# A nanobody against the Barnesiella DUF4286 protein

A phenylalanine on a β-strand is the landmark of this site on the DUF4286 domain-containing protein from Barnesiella. The site also takes in neighbouring strands, helices and a short loop.

Target sequence: MIIFNTTYHADNARKDEFIDWLKESYIPTVVEHGLLREPQLTRIFADNEDEGTSLSLQFKSPDTESLERWHEECGEALLAEMQKRFGDQVLGFSTLLEVIDL

Starting nanobody: QVQLVESGGALVQPGGSLRLSCAASGFTSPPFLVRWYRQAPGKEREWVAGMDIIVGLTSYEDSVKGRFTISRDDARNTVYLQMNSLKPEDTAVYYCNVYSSKQYWGQGTQVTVSS

Modelled complex:
């Protein structure tokens, strides 16, 4: 089980619009596609909040192959749409987390 | 001191190919995101392609999808933009953009597609 985490840094002027777009379009599209599941959107507390707002969006993926397939079938188009809509006012980078059972 | 240096811009005929390079140096932390932008005369700078360095996911603007490919060479700390099937509308100055602790920009390389 892998968590696909993306950390976004959004200009404060655009953050509400970005959060709304994530909730209304991005997340529903990913969930409807079906390979990534269990979305969680959080705000990251940071020292530089005057310069922008940091968010974490996480999905669960069964494995890296499912994530690669998701990107090919769904994710590339969504990332391109994000860039088209928000330009350099939203920057995102991803990390992969392996779930370790407690 | 951080430096981004683009190269590979040239004059090429329609249907031709070019490979742009973005060589990075002076970073104290690894880059997370690399992007290519372009600016045609009299137009605003527009996003062309991007790569999330950590997971290797790529994305492209609709008009270049299938023709342009972003890639990297970790050993040389260099990112490439392979441009195939070039059209006159691809004529622009191409810029490399890197995000690590903040955004960094190169000075650009001129691509001209003309017969």
């Amino acid at each position: 089980m892998i968590i696909f985490n993306t950390t976004y840094h959004a200009d404060n002027a655009r953050k509400d619009e970005f959060i709304d777009w994530l909730k209304e379009s991005y997340i529903p599209t990913v969930v409807e596609h079906g390979l990534l599941r269990e979305p969680q959107l959080t705000r990251i507390f940071a020292d530089n909040e005057d310069e922008g707002t940091s968010l974490s969006l996480q999905f669960k993926s069964p494995d890296t192959e499912s994530l690669e397939r998701w990107h090919e079938e769904c994710g590339e188009a969504l990332l391109a749409e994000m860039q088209k809509r928000f330009g350099d006012q939203v920057l995102g980078f991803s990390t992969l987390l392996e779930v370790i059972d407690l | 001191q951080v430096q981004l240096v683009e190269s590979g811009g040239a004059l090429v005929q329609p249907g031709g190919s070019l490979r742009l390079s973005c060589a990075a140096s002076g970073f104290t932390s690894p880059p997370f995101l690399v992007r290519w932008y372009r600016q045609a005369p009299g137009k605003e700078r527009e996003w062309v392609a991007g790569m999330d360095i950590i997971v290797g996911l790529t994305s492209y603007e609709d008009s270049v999808k299938g023709r342009f490919t972003i890639s990297r060479d970790d050993a040389r700390n260099t990112v490439y933009l392979q441009m195939n099937s070039l059209k006159p509308e691809d004529t622009a100055v191409y810029y490399c953009n890197v995000y690590s602790s903040k955004q960094y920009w190169g000075q650009g390389t001129q691509v001209t597609v003309s017969s």

Every structure and every effect on binding here comes from computation, not from experiment. Numbering is sequential along each chain, with no antibody scheme. Each mutant is built on the working design, the best so far, and compared with it. Replacements are always in the binder.

## CDR1 and CDR2 along the F93 strand

The first mutant combines F32M, I54G and S59Y. The original residues lie against target F93, T95 and E76, respectively. All told, the mutant is predicted to bind far more strongly, and it becomes the working design. M32 keeps the F93 contact, G54 only grazes target S94, and Y59 reaches the helix residues L79 and Q83. The added aromatic surface may help, but no single replacement can take the credit.

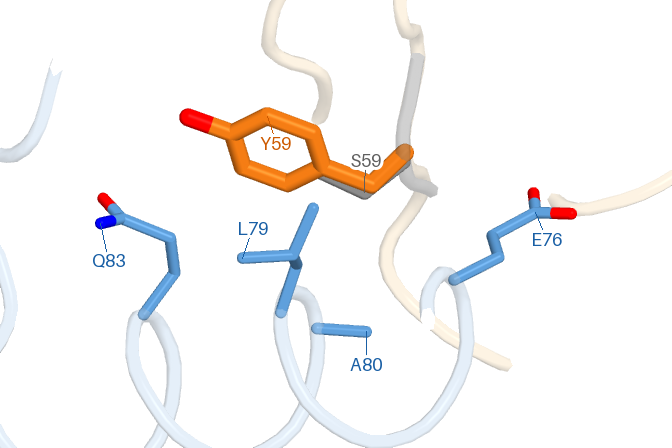
S59Y beside target E76, L79, A80 and Q83, with the old side chain in gray, the new one in orange and target residues in blue. Dashes in these pictures mark polar contacts in a single prediction; only those that persist from model to model count as bonds in the text.

R35H, D52E and V55A come together. R35 hydrogen-bonds to target Q83, D52 rests on F93 and S94 while hydrogen-bonding to S94, and V55 touches S94 and L96. The predicted outcome is a loss. H35 hardly reaches Q83, E52 keeps the hydrogen bonds without the packing, and A55 gives up L96. Any of these could be responsible.

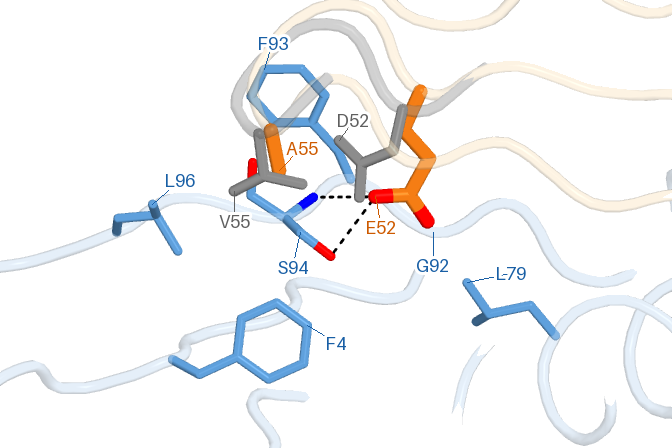
D52E and V55A near target F93, S94 and L96.

R35T changes only the CDR1 arginine bonded to target Q83. The modelled complex appears less stable. Threonine makes almost no contact with Q83, suggesting that this position needs a long polar side chain.

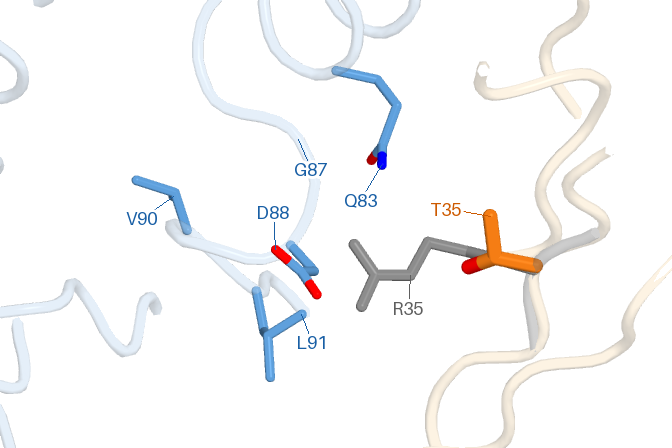
R35T near target Q83, D88 and L91.

D52Q replaces the CDR2 aspartate that hydrogen-bonds to both the side chain and backbone of target S94. Predicted engagement holds about steady, so D52 stays. Glutamine keeps the side-chain bond, loses the backbone one and lies against target G92 and F93. The negative charge seems dispensable.

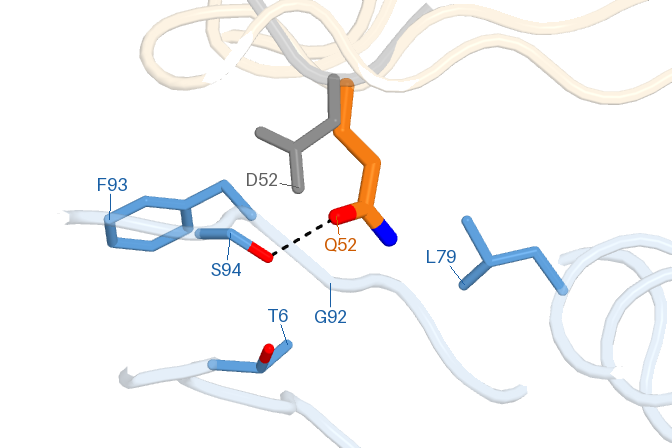
D52Q near target G92, F93 and S94.

M32Y and Q103Y are then combined with D52Q. M32 touches target F93, D52 holds S94, and Q103 in CDR3 contacts L91 and hydrogen-bonds to the D88 backbone. The computed result is weaker binding. Y32 retains F93 and Q52 bonds to the strand backbone, but Y103 leaves L91, as does binder L33. Since D52Q alone is about neutral, one or both tyrosines are the likelier cause.

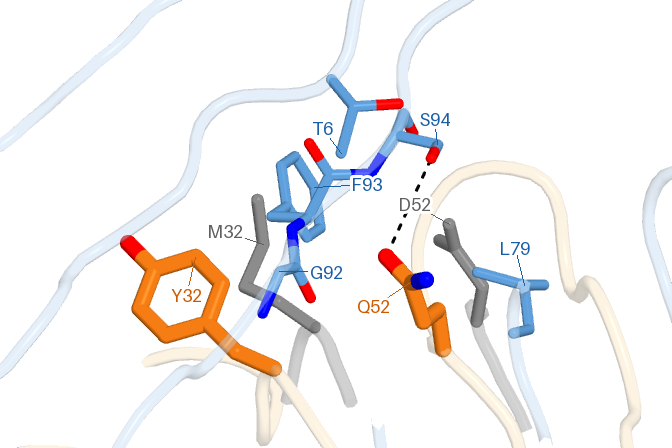
D52Q and M32Y near target G92, F93 and S94.

M32L alters the methionine resting on target F93. It is expected to leave the complex about as strong, and is not kept. Leucine makes the same contact, so either aliphatic side chain seems adequate.

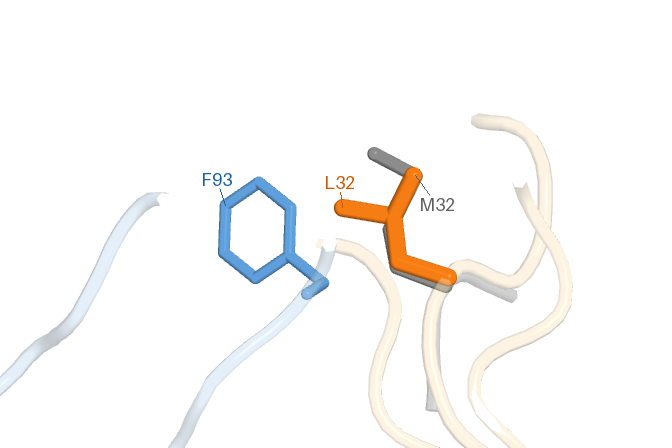
M32L beside target F93.

## The CDR2 turn and its neighbours

L57W enlarges a leucine that contacts target H71. Overall, the mutant is predicted to bind about as well, and leucine stays. Tryptophan spreads over target F4, L67, E68, W70 and H71 and hydrogen-bonds to E68. However, binder T58 loses its backbone bond to H71 and Y59 leaves Q83, which may cancel the benefit.

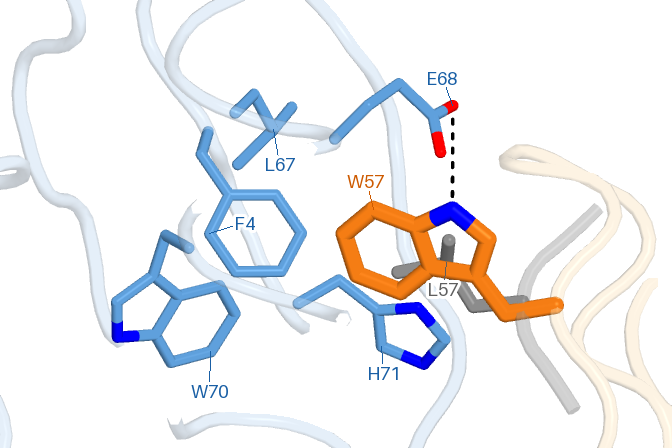
L57W among target F4, L67, E68, W70 and H71.

V55I adds one carbon to the valine against target S94 and L96. The computed outcome is a loss. Isoleucine keeps both contacts and adds F4, so the contacts do not explain the result.

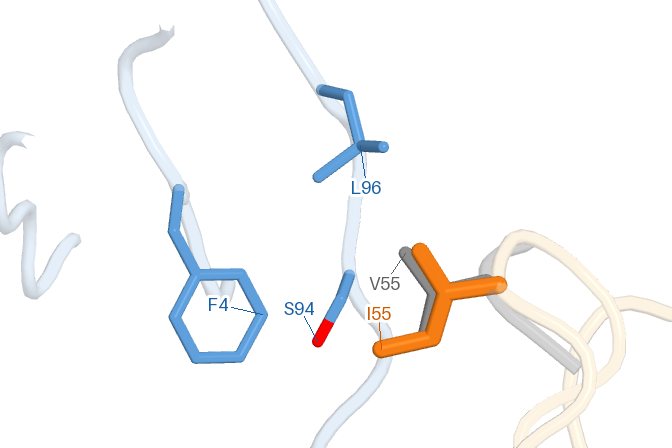
V55I near target F4, S94 and L96.

G54S gives a side chain to the glycine that skims target S94. The modelled complex looks less stable, even though serine hydrogen-bonds to the S94 backbone. The turn may favor a backbone shape that glycine adopts more easily.

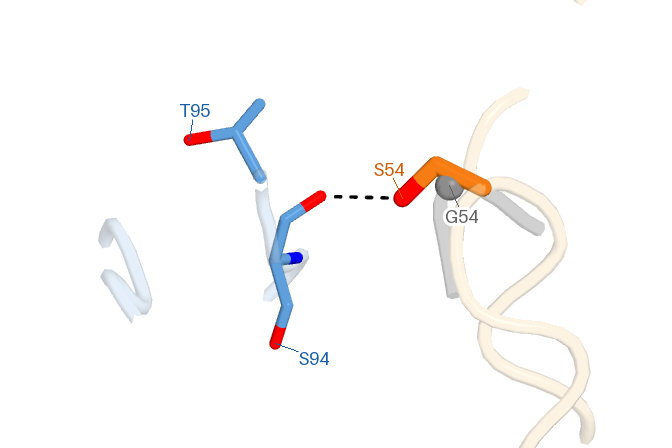
G54S beside target S94 and T95.

## CDR3 over L91 and F93

Y99M replaces the tyrosine covering target L91 and F93. Predicted engagement fades. Methionine touches both residues, but binder Q103 loses its bond to the D88 backbone. A rigid ring may support this part of CDR3 better than a flexible chain.

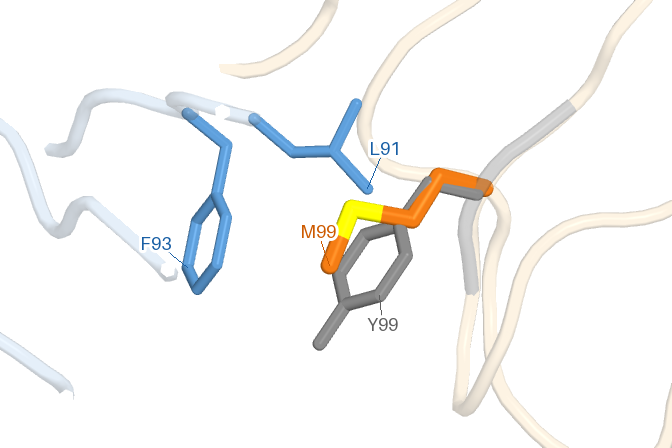
Y99M beside target L91 and F93.

## CDR2 against the H71 helix

L57F again replaces the leucine on target H71. The prediction is a gain, and F57 joins the working design. Phenylalanine reaches the same five target residues as tryptophan, without costing the neighbouring contacts. The smaller ring probably fills this largely hydrophobic patch with less disturbance.

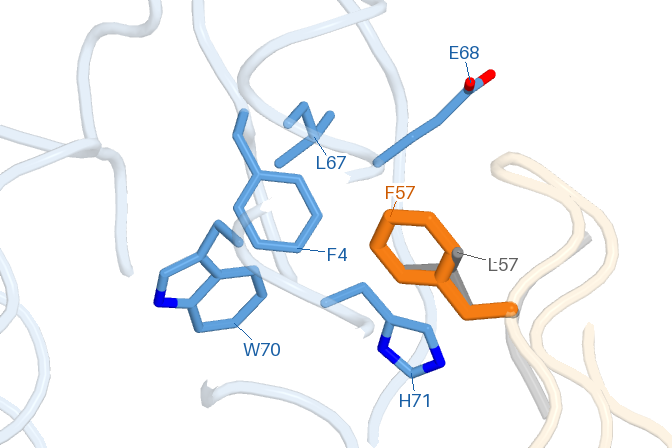
L57F among target F4, L67, E68, W70 and H71.

G56P changes a glycine with no consistent target contact. It is expected to weaken the complex. Proline makes no lasting contact either, so the cost probably comes from constraining the CDR2 backbone.

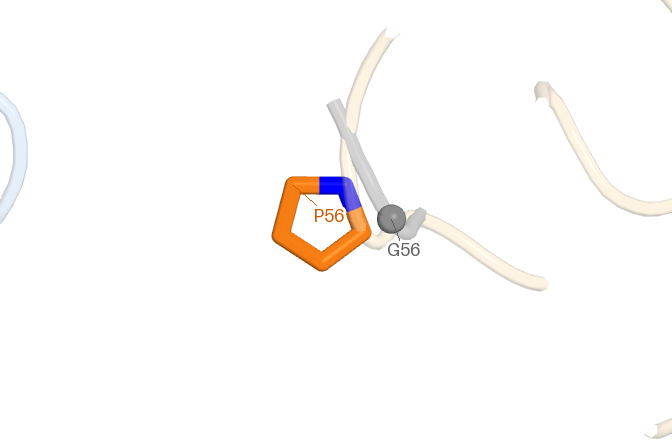
G56P, with no target residue close enough to be drawn.

T58Q replaces a threonine whose backbone hydrogen-bonds to target H71. On balance, predicted binding is about the same, and T58 stays. The bond persists, as is reasonable for a contact that does not use the side chain.

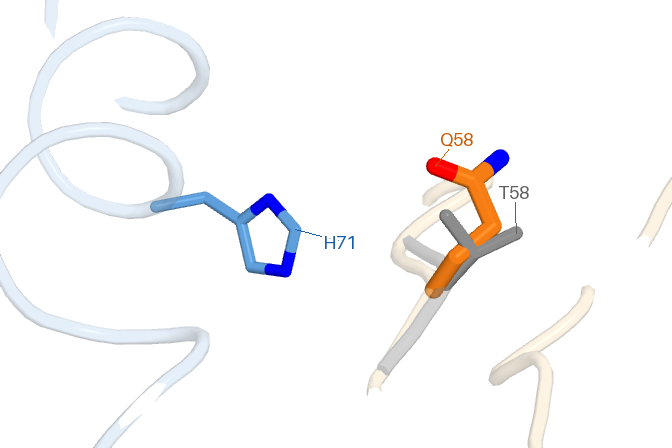
T58Q beside target H71.

F57Y adds a hydroxyl to the ring that sits against target F4, L67, E68, W70 and H71. The predicted effect is a loss. Tyrosine keeps L67, E68 and H71 but no longer touches F4 or W70. Its hydroxyl may be poorly accommodated near those aromatics, shifting the ring away.

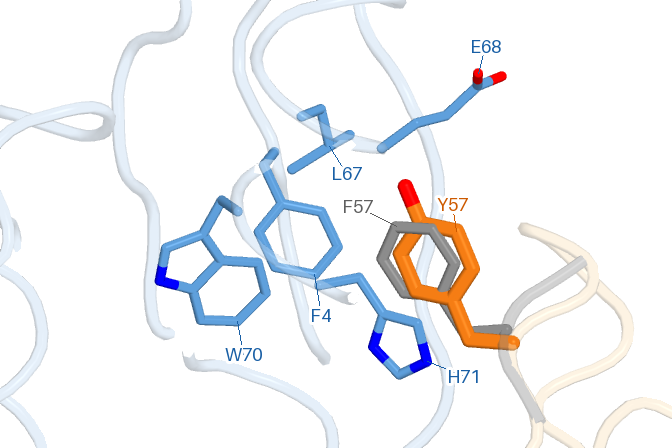
F57Y among target F4, L67, E68, W70 and H71.

## The D88 loop and the Q83 helix

Q103I replaces the CDR3 glutamine lying on target L91. The modelled complex appears far more stable, and I103 enters the working design. Isoleucine packs against both D88 and L91. Elsewhere, binder R35 forms a salt bridge with D88, while binder W47 packs against target K84 and D62 pairs with its charge. A few contacts go, including a hydrogen bond from Y99 to target H9. A compact hydrophobic side chain probably suits L91 and lets the nanobody settle toward the charged residues.

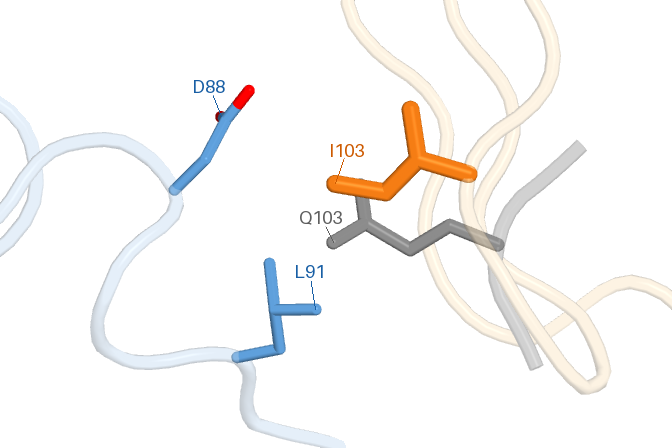
Q103I beside target D88 and L91.

R35K swaps the arginine that now bonds to target Q83 and D88. Predicted engagement remains about level, so R35 stays. Lysine preserves both the hydrogen bond and the salt bridge. Together with the threonine result, this suggests that length and positive charge matter more than the particular end group.

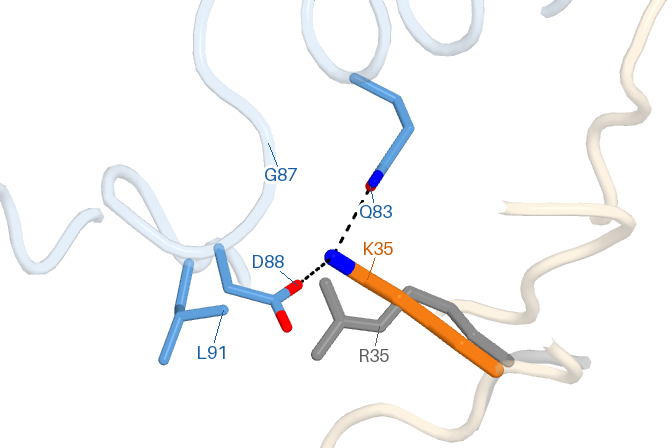
R35K near target Q83 and D88.

M32H is combined with G54I and Y59S, which restore two starting residues. M32 touches target F93, G54 grazes S94, and Y59 covers L79 and Q83. The prediction is a large loss. H32 still meets F93 and I54 packs against S94, but S59 trades Q83 for A80. Binder R35 also loses its Q83 bond, and W47 leaves K84. This fits a benefit from G54 and Y59, although neither can be separated from the effect of M32H.

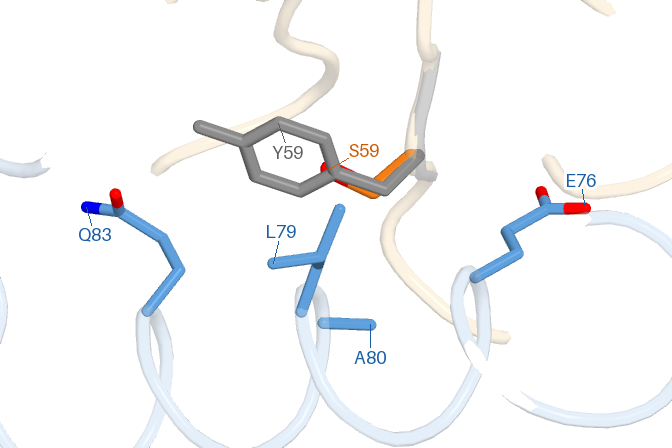
Y59S near target E76, L79, A80 and Q83.

## What the target wants from a binder

The best design overall carries F32M, I54G, L57F, S59Y and Q103I. It is predicted to bind far better than the starting nanobody, and its interface is modelled with confidence.

Final nanobody: QVQLVESGGALVQPGGSLRLSCAASGFTSPPMLVRWYRQAPGKEREWVAGMDIGVGFTYYEDSVKGRFTISRDDARNTVYLQMNSLKPEDTAVYYCNVYSSKIYWGQGTQVTVSS

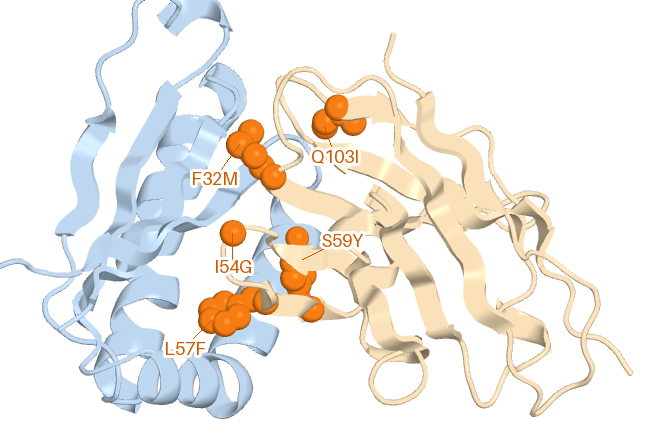
The final complex, with the target in pale blue, the binder in pale orange and side chains that differ from the start as orange spheres.

The predictions favor hydrophobic side chains of well-matched size. On the binder, that means phenylalanine at 57 for the patch around target F4, W70 and H71, and isoleucine at 103 with tyrosine at 99 over target L91. Valine at 55 suits target L96, and methionine or leucine at 32 suits F93. Tyrosine at 59 covers target L79 and Q83, though it is only tested alongside other replacements.

For the polar contacts, they favor arginine or lysine at binder position 35 to reach target Q83 and D88, and aspartate or glutamine at 52 to hydrogen-bond with S94. Position 58 contributes through its backbone. The framework residues Y37, W47, D62 and K65, never varied here, complete the interface along target E76, A80, Q83, K84 and D88.

The predictions argue against a short side chain at 35, isoleucine at 55, tyrosine at 57, methionine at 99, and replacing the CDR2 glycines with serine at 54 or proline at 56. Extra contacts alone do not ensure better predicted binding, as G54S, V55I and L57W show.